A methionine on a loop of adenine DNA glycosylase, a DNA repair enzyme, marked one end of this binding site. From there the site ran past a proline and a threonine to helices bearing acidic and basic side chains.

Target sequence: MRRTRFGRPGAFAGQGTQEGEATRTGRAFWIETRIAGEDHVWLVRRAGKGMLGGMRALPDDGWAARQDGHGEDLAQGPWEPAGRVAHIFSHFALDLRLAIHAGASPPEDLGEGEWWPLEKLDDAGLPTLFAKAARLALAHTGEDA

Starting binder, a 63-residue minibinder: MTFTKDELREMYLLALDRSYREVRAIRAAGSPGEARRIERVYAFYDRRLEWLERKYDEVEAAQ

Backbone model:
């Protein structure tokens, strides 16, 4: 860990400490392409039974109520950090870090999902967590400001 | 009183759909101040949607 010279916020001893209810970290990935001259974003469906199950979302690194996301990139980069979304669930807080794919072409083999036109993003039914992430991504790219 | 998780999810989906319909209507109108009006819609609905999420999680955890 090239990371230790002093201080607690990067130091291993302070990493992962829970405050009150559990705090989890996760990543979400914003990937664009152009199809017929129109910008599209890659959306997936959340698995599971929770409130968000079956709803459209950004792909993520597997965060859950009891598990941090694994922190690995979804696919080959380059990736640019684009801010964080703080979101409070009933029994944990999520620090969701947004990563924007910066490559000339989108990654291959993204799995199950769909390219959704940015012009119609309001029709996607994104739940609040991912709507906040999408707003952050759009502000970072400057497309809908 | 006490809502079931299915009722809470239905309430969430209805509120979410309404928020997006309001945003689409604002964009279709194209009036000055569009961005601020949309931000106000988000502020109103995000608070309520987040409350419904938490209530759903509470009911789910109790089952």
């Amino acid at each position: 860990m090239r990371r230790t010279r002093f201080g607690r916020p990067g130091a291993f001893a302070g990493q992962g400490t829970q405050e009150g209810e559990a705090t989890r970290t996760g990543r979400a990935f914003w990937i664009e392409t152009r199809i017929a001259g129109e910008d599209h974003v890659w959306l997936v469906r959340r698995a599971g039974k929770g409130m968000l199950g079956g709803m459209r979302a950004l792909p993520d690194d597997g965060w859950a109520a009891r598990q941090d996301g694994h922190g690995e990139d979804l696919a080959q980069g380059p990736w640019e950090p684009a801010g964080r979304v703080a979101h409070i669930f009933s029994h944990f807080a999520l620090d969701l870090r947004l990563a924007i794919h910066a490559g000339a072409s989108p990654p291959e083999d993204l799995g199950e999902g769909e390219w959704w036109p940015l012009e119609k993003l309001d029709d996607a039914g994104l739940p609040t967590l991912f709507a906040k992430a999408a707003r952050l991504a759009l502000a970072h790219t400057g497309e809908d400001a | 009183m006490t809502f079931t998780k299915d009722e809470l999810r239905e309430m969430y989906l209805l509120a979410l759909d309404r928020s997006y319909r309001e945003v689409r209507a604002i964009r279709a109108a194209g009036s000055p101040g569009e961005a601020r009006r949309i931000e106000r819609v988000y502020a109103f609905y995000d608070r309520r949607l987040e409350w419904l999420e938490r209530k759903y999680d509470e009911v789910e955890a109790a089952q």

Every structure and every verdict on binding here came from calculation, and none from experiment.

On the binder's first helix, R9, Y12 and L13 gathered around that methionine, target M51, and nearby M55, while Y20, R24 and R27 faced the region of target D122 and D123. The second helix ran past target R135, K132 and T128, crossed H87 to S90, and reached the M51 loop through binder Y56. Each variant was compared with the baseline, meaning the best design up to that point.

## Variant 1: position 46

The first mutation was D to W at position 46, on the second helix, where the aspartate had rested against target T128 and formed a salt bridge with R135. Predicted binding was sharply reduced. The model found no reliable placement for the binder, perhaps because a bulky, neutral indole could neither fit the space nor pair with the arginine.

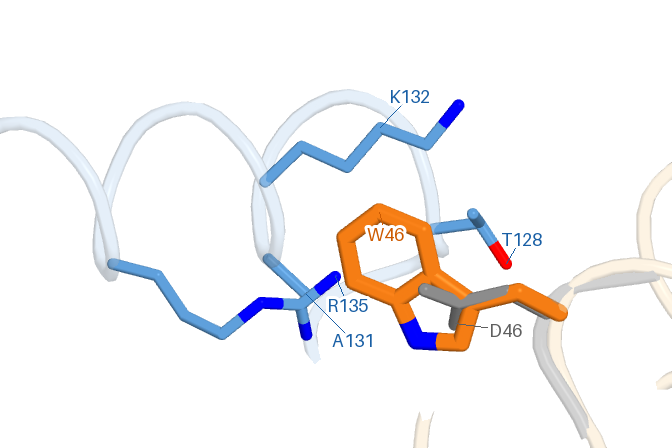
D to W at position 46, overlaid on the earlier pose, with the old side chain gray, the new one orange and target T128, A131, K132 and R135 blue. Here and below, any dashes link polar atoms that lie close in one sampled model; some don't hold up in repeat predictions, and the text doesn't count them.

## Variant 2: position 49

L to N at position 49 replaced a second-helix leucine that only grazed target T128. Predicted binding was essentially unchanged, and the baseline stood. The asparagine hydrogen-bonded to T128 and binder D46 gained contact with target K132, but binder E50 came away from T128, so gains and losses may have cancelled.

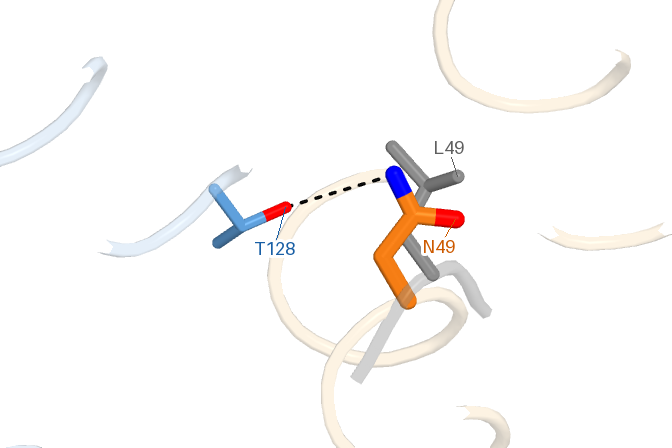
L to N at position 49, beside target T128.

## Variant 3: position 46

D to Q at position 46 put a longer, neutral amide in place of the acid that met target T128 and R135. The calculation strongly disfavored it, and no dependable complex emerged. Since glutamine fared like tryptophan, loss of the negative charge seemed a likelier cause than bulk alone.

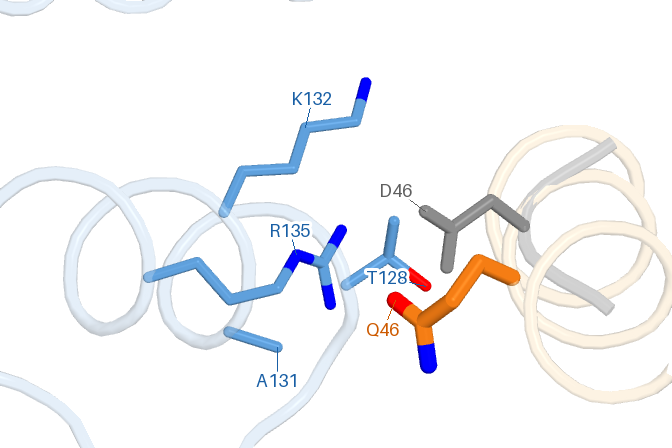
D to Q at position 46, overlaid on the earlier pose, with target T128, A131, K132 and R135.

## Variant 4: positions 23 and 27

Two first-helix mutations came together, V to H at position 23 and R to M at position 27. The valine had brushed target D122, and the arginine had formed a salt bridge with it. By the model, this variant was much less likely to bind, and its placement was uncertain. Either the lost charge pair or crowding by the histidine could have been responsible.

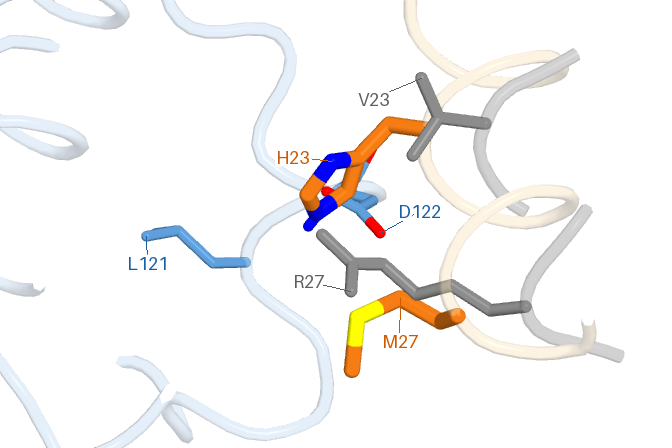
V to H at position 23 and R to M at position 27, near target L121 and D122.

## Variant 5: positions 17 and 49

D to G at position 17, a first-helix site with no lasting target contact, was combined with L to T at position 49, at the edge of target T128. Predicted binding improved, and both mutations entered the baseline. The threonine hydrogen-bonded to T128, although binder Y20 lost contact with target G125, and binder R24 lost its packing and backbone hydrogen bond with target D122. A small hydroxyl side chain plausibly suited T128, but the glycine's share was not isolated.

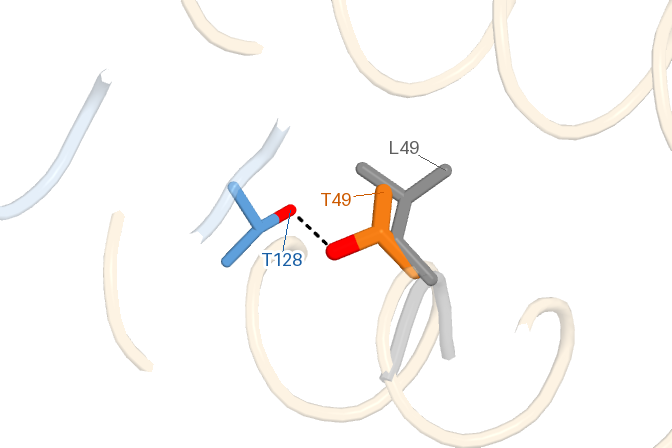
L to T at position 49, beside target T128.

## Variant 6: position 49

T to N at position 49 exchanged the hydroxyl side chain bonded to target T128 for an amide. The calculation disfavored the exchange, so threonine stayed. Asparagine made only glancing contact here, without the hydrogen bond it had formed in variant 2. Both results suggested that threonine presented its polar group at a more suitable distance and angle.

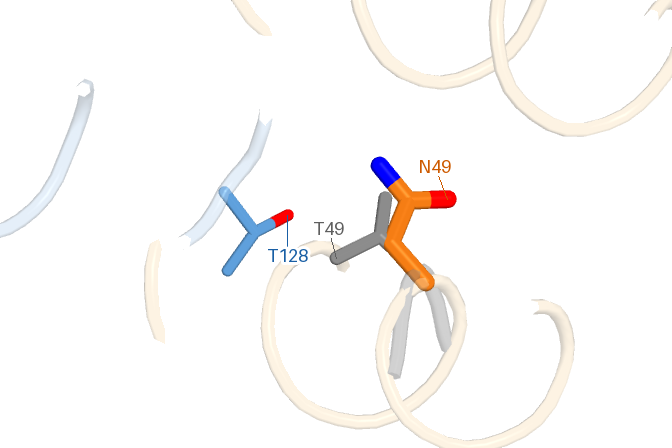
T to N at position 49, with target T128.

## Variant 7: position 46

D to E at position 46 lengthened by one carbon the acid that lay against target T128 and paired with R135. Predicted binding was reduced. Glutamate kept both interactions and added packing on target K132, so the contacts did not explain the drop. Retaining the charge probably made it milder than the neutral replacements, while the extra flexibility may have carried a cost.

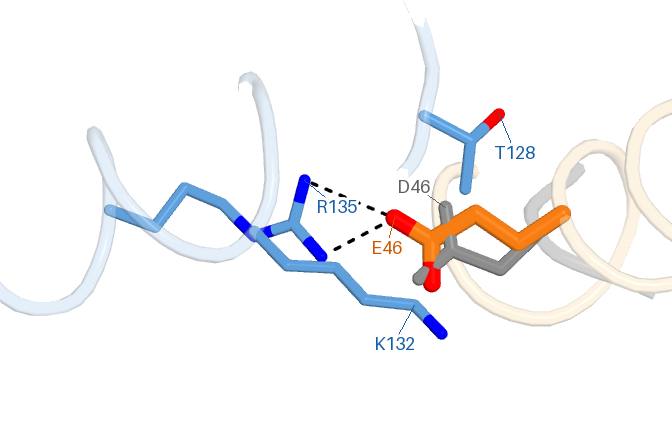
D to E at position 46, among target T128, K132 and R135.

## Variant 8: positions 12 and 53

This variant joined Y to F at position 12 with E to A at position 53. The tyrosine had nestled among target M51, M55 and P127 and hydrogen-bonded to the T128 backbone, while the second-helix glutamate had bonded to target H87. The pair was heavily disfavored by the calculation, which gave no trustworthy binding mode. Each mutation removed a hydrogen-bonding group, and either loss might have mattered.

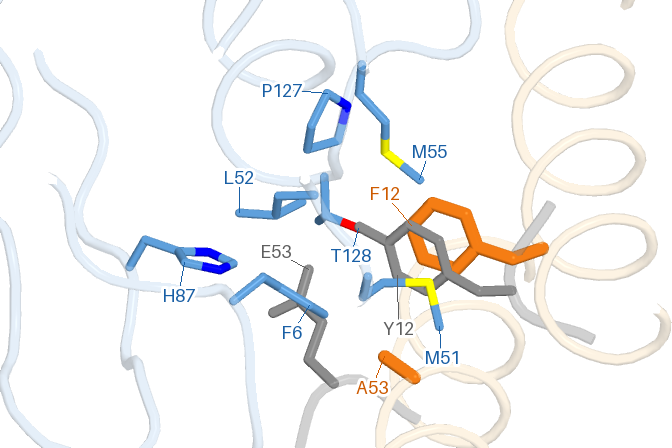
Y to F at position 12 and E to A at position 53, with target M51, M55, H87, P127 and T128.

## Variant 9: position 31

S to G at position 31 altered a binder loop residue that had no persistent contact with the target. The variant was about as likely to bind, by the model, and was not kept. Glycine made no steady contact either, consistent with a position outside the interface.

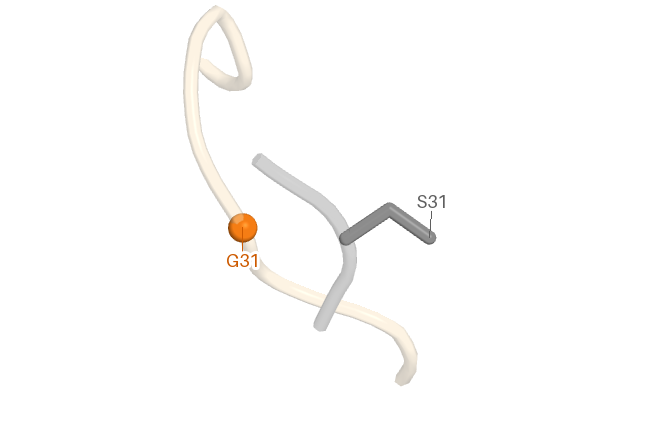
S to G at position 31, with no target residue near enough to show.

## Variant 10: position 54

R to L at position 54 replaced a second-helix arginine that, in this comparison, lightly touched target S90. Predicted binding was effectively unchanged, and arginine remained. Leucine settled against S90, but a hydrocarbon meeting a small polar residue presumably offered little.

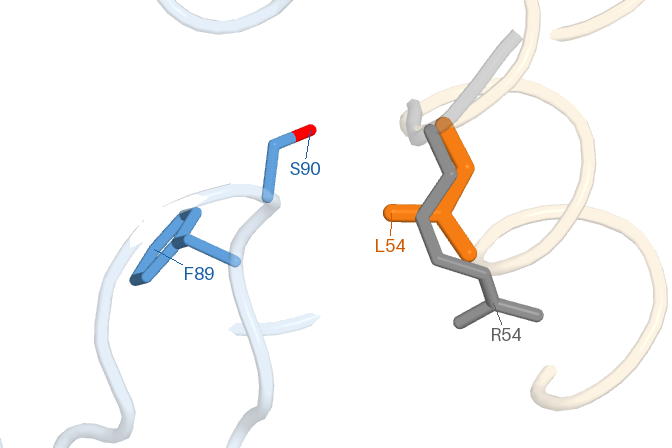
R to L at position 54, near target F89 and S90.

## Variant 11: position 50

E to D at position 50 shortened a second-helix acid that leaned on target H87 and formed a salt bridge with K132. The calculation favored it, and it joined the baseline. Aspartate kept the bridge and gave up H87. Binder E53 gained packing on target M51 and F89, and binder D57 left target S90 to bond with the M51 backbone. Contacts from binder R9 to target G53 and binder L16 to target P127 fell away. The shorter acid may have let the helix sit better against the methionine loop.

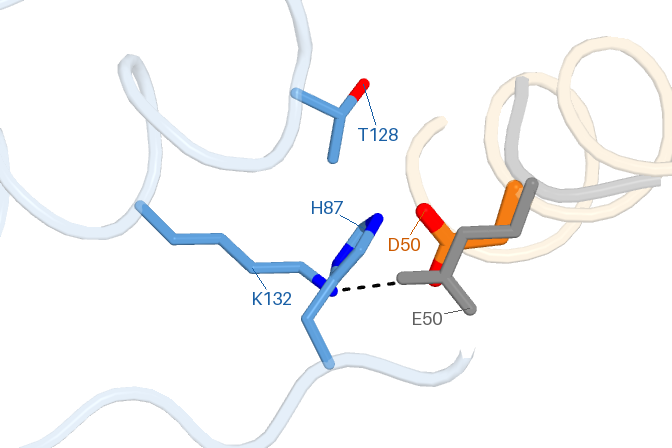
E to D at position 50, with target H87, T128 and K132.

## Variant 12: position 16

L to M at position 16 changed a first-helix residue that skimmed target M55 and the stretch from G125 to T128. Predicted binding was greatly reduced, and the binder could not be placed with confidence. Such light contacts did not account for so large an effect, though leucine's branched shape may have helped seat the helix.

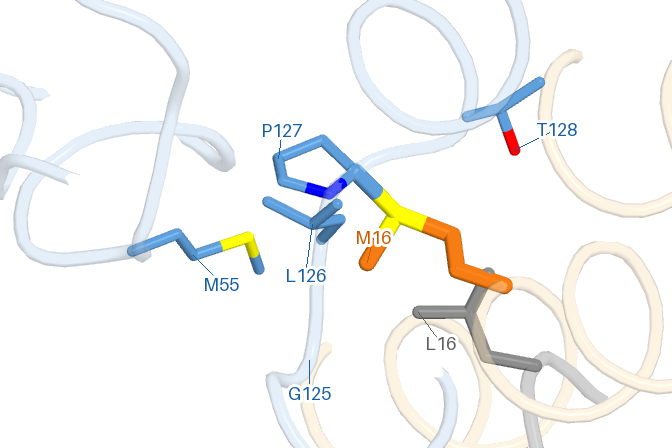
L to M at position 16, facing target M55, G125, L126, P127 and T128.

## Variant 13: position 56

Y to M at position 56 removed the ring that covered target G50 and M51, late in the second helix. By the model, binding became far less likely. The new side chain held only M51, and binder R9 and Y12 both lost their packing on that residue, although binder D57 gained contacts with target S90. The flat ring may have steadied the loop for its other partners.

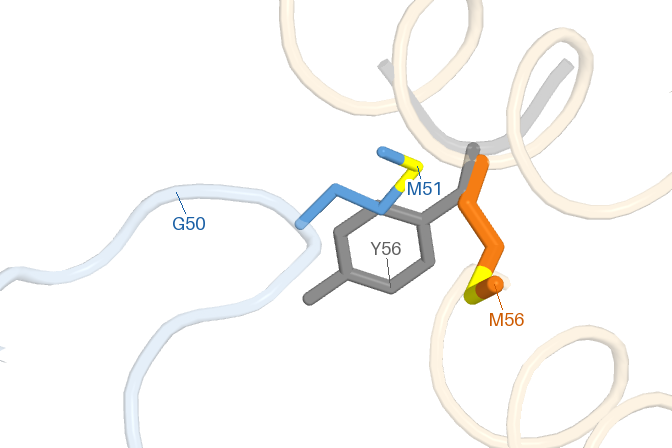
Y to M at position 56, beside target G50 and M51.

## Variant 14: position 50

D to N at position 50 kept the size but removed the charge of the residue paired with target K132. This was strongly disfavored by the calculation. Asparagine lost the salt bridge and merely brushed target H87 and T128. Binder D46 also parted from K132, and binder E53 and R54 from target F89. New hydrogen bonds from binder R9 and D57 apparently fell short of compensating.

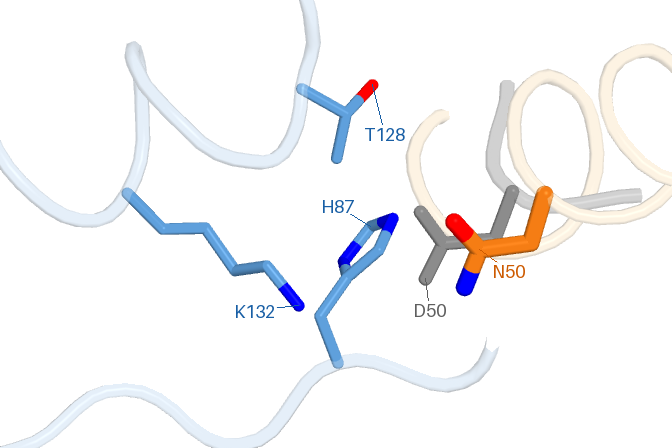
D to N at position 50, near target H87, T128 and K132.

## Variant 15: positions 16 and 56

L to Y at position 16 came with Y to I at position 56. The leucine had loosely bordered target M55 and G125 to T128, and the tyrosine had lain over target G50 and M51. Predicted binding was reduced. The binder shifted, with Y16 bonding to the target L121 backbone and packing along much of the stretch to L126, while binder I56 touched only M51. The second helix lost its links to target K132 and H87, suggesting that one patch was gained at another's expense.

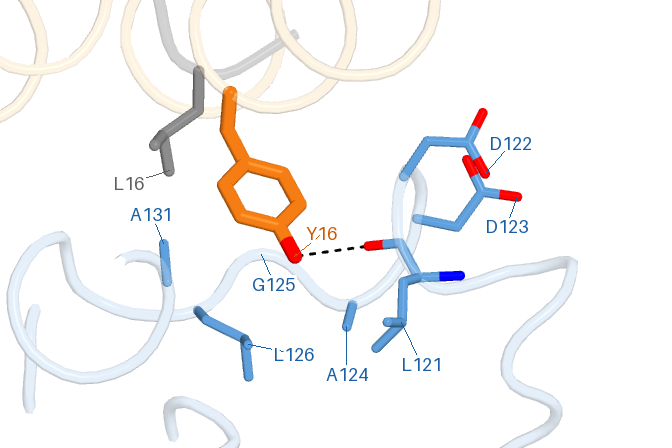
L to Y at position 16, with target L121 through L126 and A131.

## Variant 16: position 42

Y to R at position 42 replaced the second-helix ring that rested on target R135. The variant was far less likely to bind, by the model, and had no well-defined position on the target. Putting a positive charge beside R135 probably turned favorable packing into repulsion.

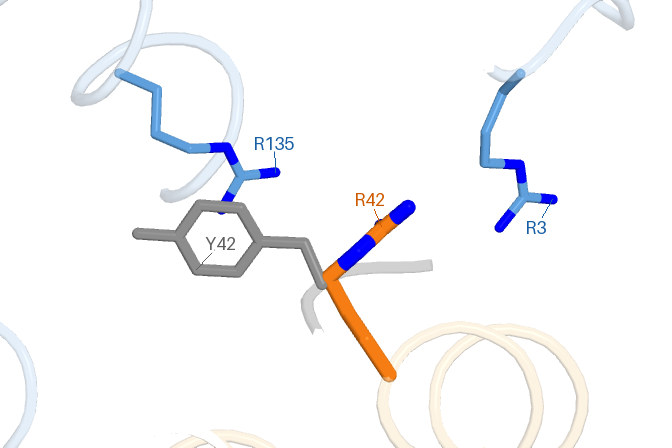
Y to R at position 42, with target R3 and R135.

## Variant 17: positions 12 and 42

Y to F at position 12 and Y to F at position 42 each removed a hydroxyl. Binder Y12 had bonded to the target T128 backbone amid M51, M55 and P127, and binder Y42 had lain against target R135. Predicted binding was steeply reduced, with no convincing complex. The mutation shared with variant 8 cast suspicion on the loss of the Y12 hydroxyl, but it was never tested alone.

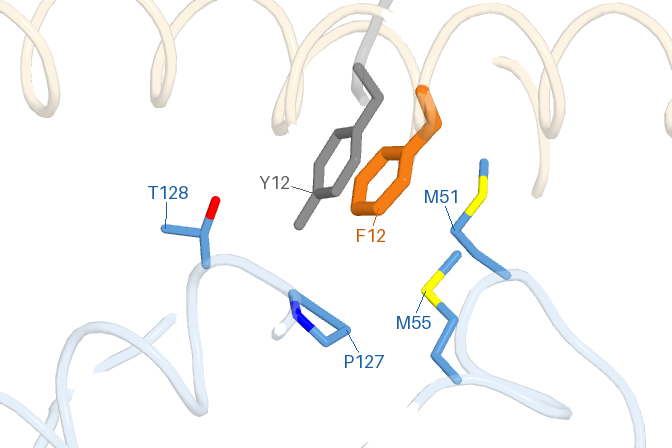
Y to F at position 12, among target M51, M55, P127 and T128.

## Variant 18: position 50

D to I at position 50 substituted a branched hydrocarbon for the acid paired with target K132. Predicted binding was roughly unchanged, and aspartate was retained. Isoleucine packed against target H87 and T128, and binder L16 reached target G125, while the other changes resembled those seen with asparagine. Nonpolar packing evidently could stand in for the salt bridge, whereas asparagine had supplied neither.

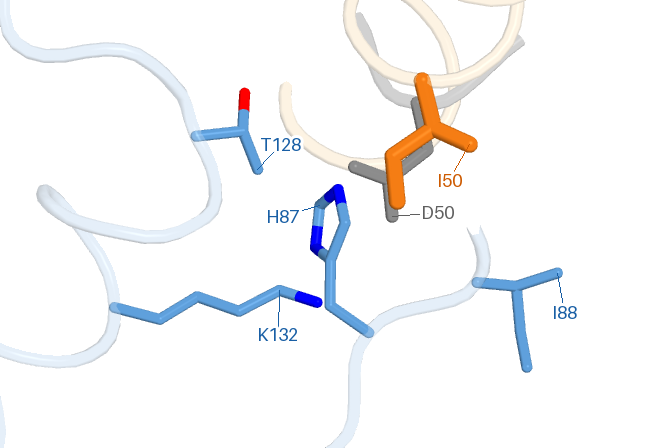
D to I at position 50, with target H87, I88, T128 and K132.

## Variant 19: position 42

Y to W at position 42 enlarged the aromatic side chain lying on target R135. Predicted binding improved, and the mutation was carried forward. Tryptophan kept that contact, and binder L16 regained its packing on target P127. The broader, electron-rich ring may have made a better cation–π partner for the arginine, which would also fit the result of placing a positive charge here.

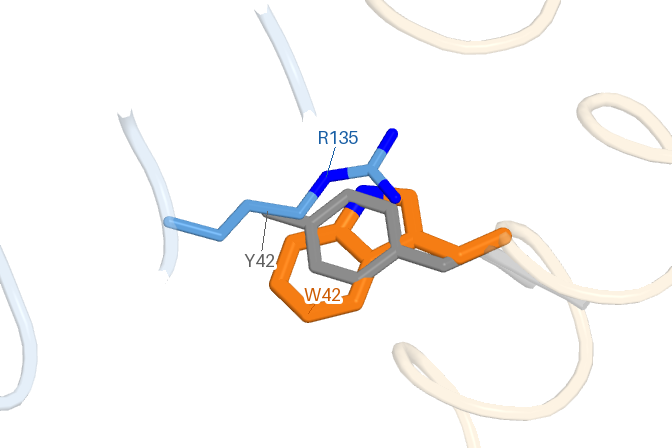
Y to W at position 42, against target R135.

## The best design and what the target favored

Variant 19 was the best overall, carrying D to G at position 17, Y to W at position 42, L to T at position 49 and E to D at position 50. Its predicted binding was greatly improved over the start, and its interface was modelled with confidence.

Final sequence: MTFTKDELREMYLLALGRSYREVRAIRAAGSPGEARRIERVWAFYDRRTDWLERKYDEVEAAQ

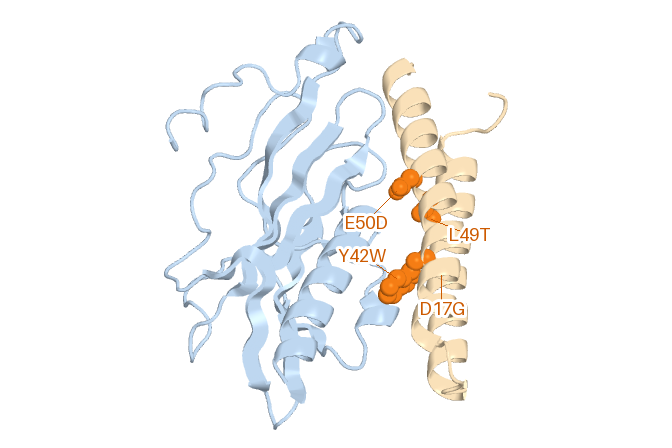
The final complex, with the target pale blue, the binder pale orange and side chains that differ from the start as orange spheres.

Along the target helix bearing T128, K132 and R135, the predictions favored a large aromatic at binder position 42, aspartate at 46 and threonine at 49. Position 50 did best with a short acid, though isoleucine served about equally. Around target M51, they favored keeping binder Y56 and Y12, the latter on evidence from paired mutations only, with leucine at 16. Binder R9 and E53 also held this region, while binder Y20 and R24 met the target's acidic patch at D122, though none of these four was probed singly.

The predictions argued against neutralizing or lengthening binder D46, placing a positive charge at 42, using a neutral amide at 50, or putting methionine at 16 or 56. They also suggested caution in removing the binder's Y12 hydroxyl, E53 carboxylate or R27 charge.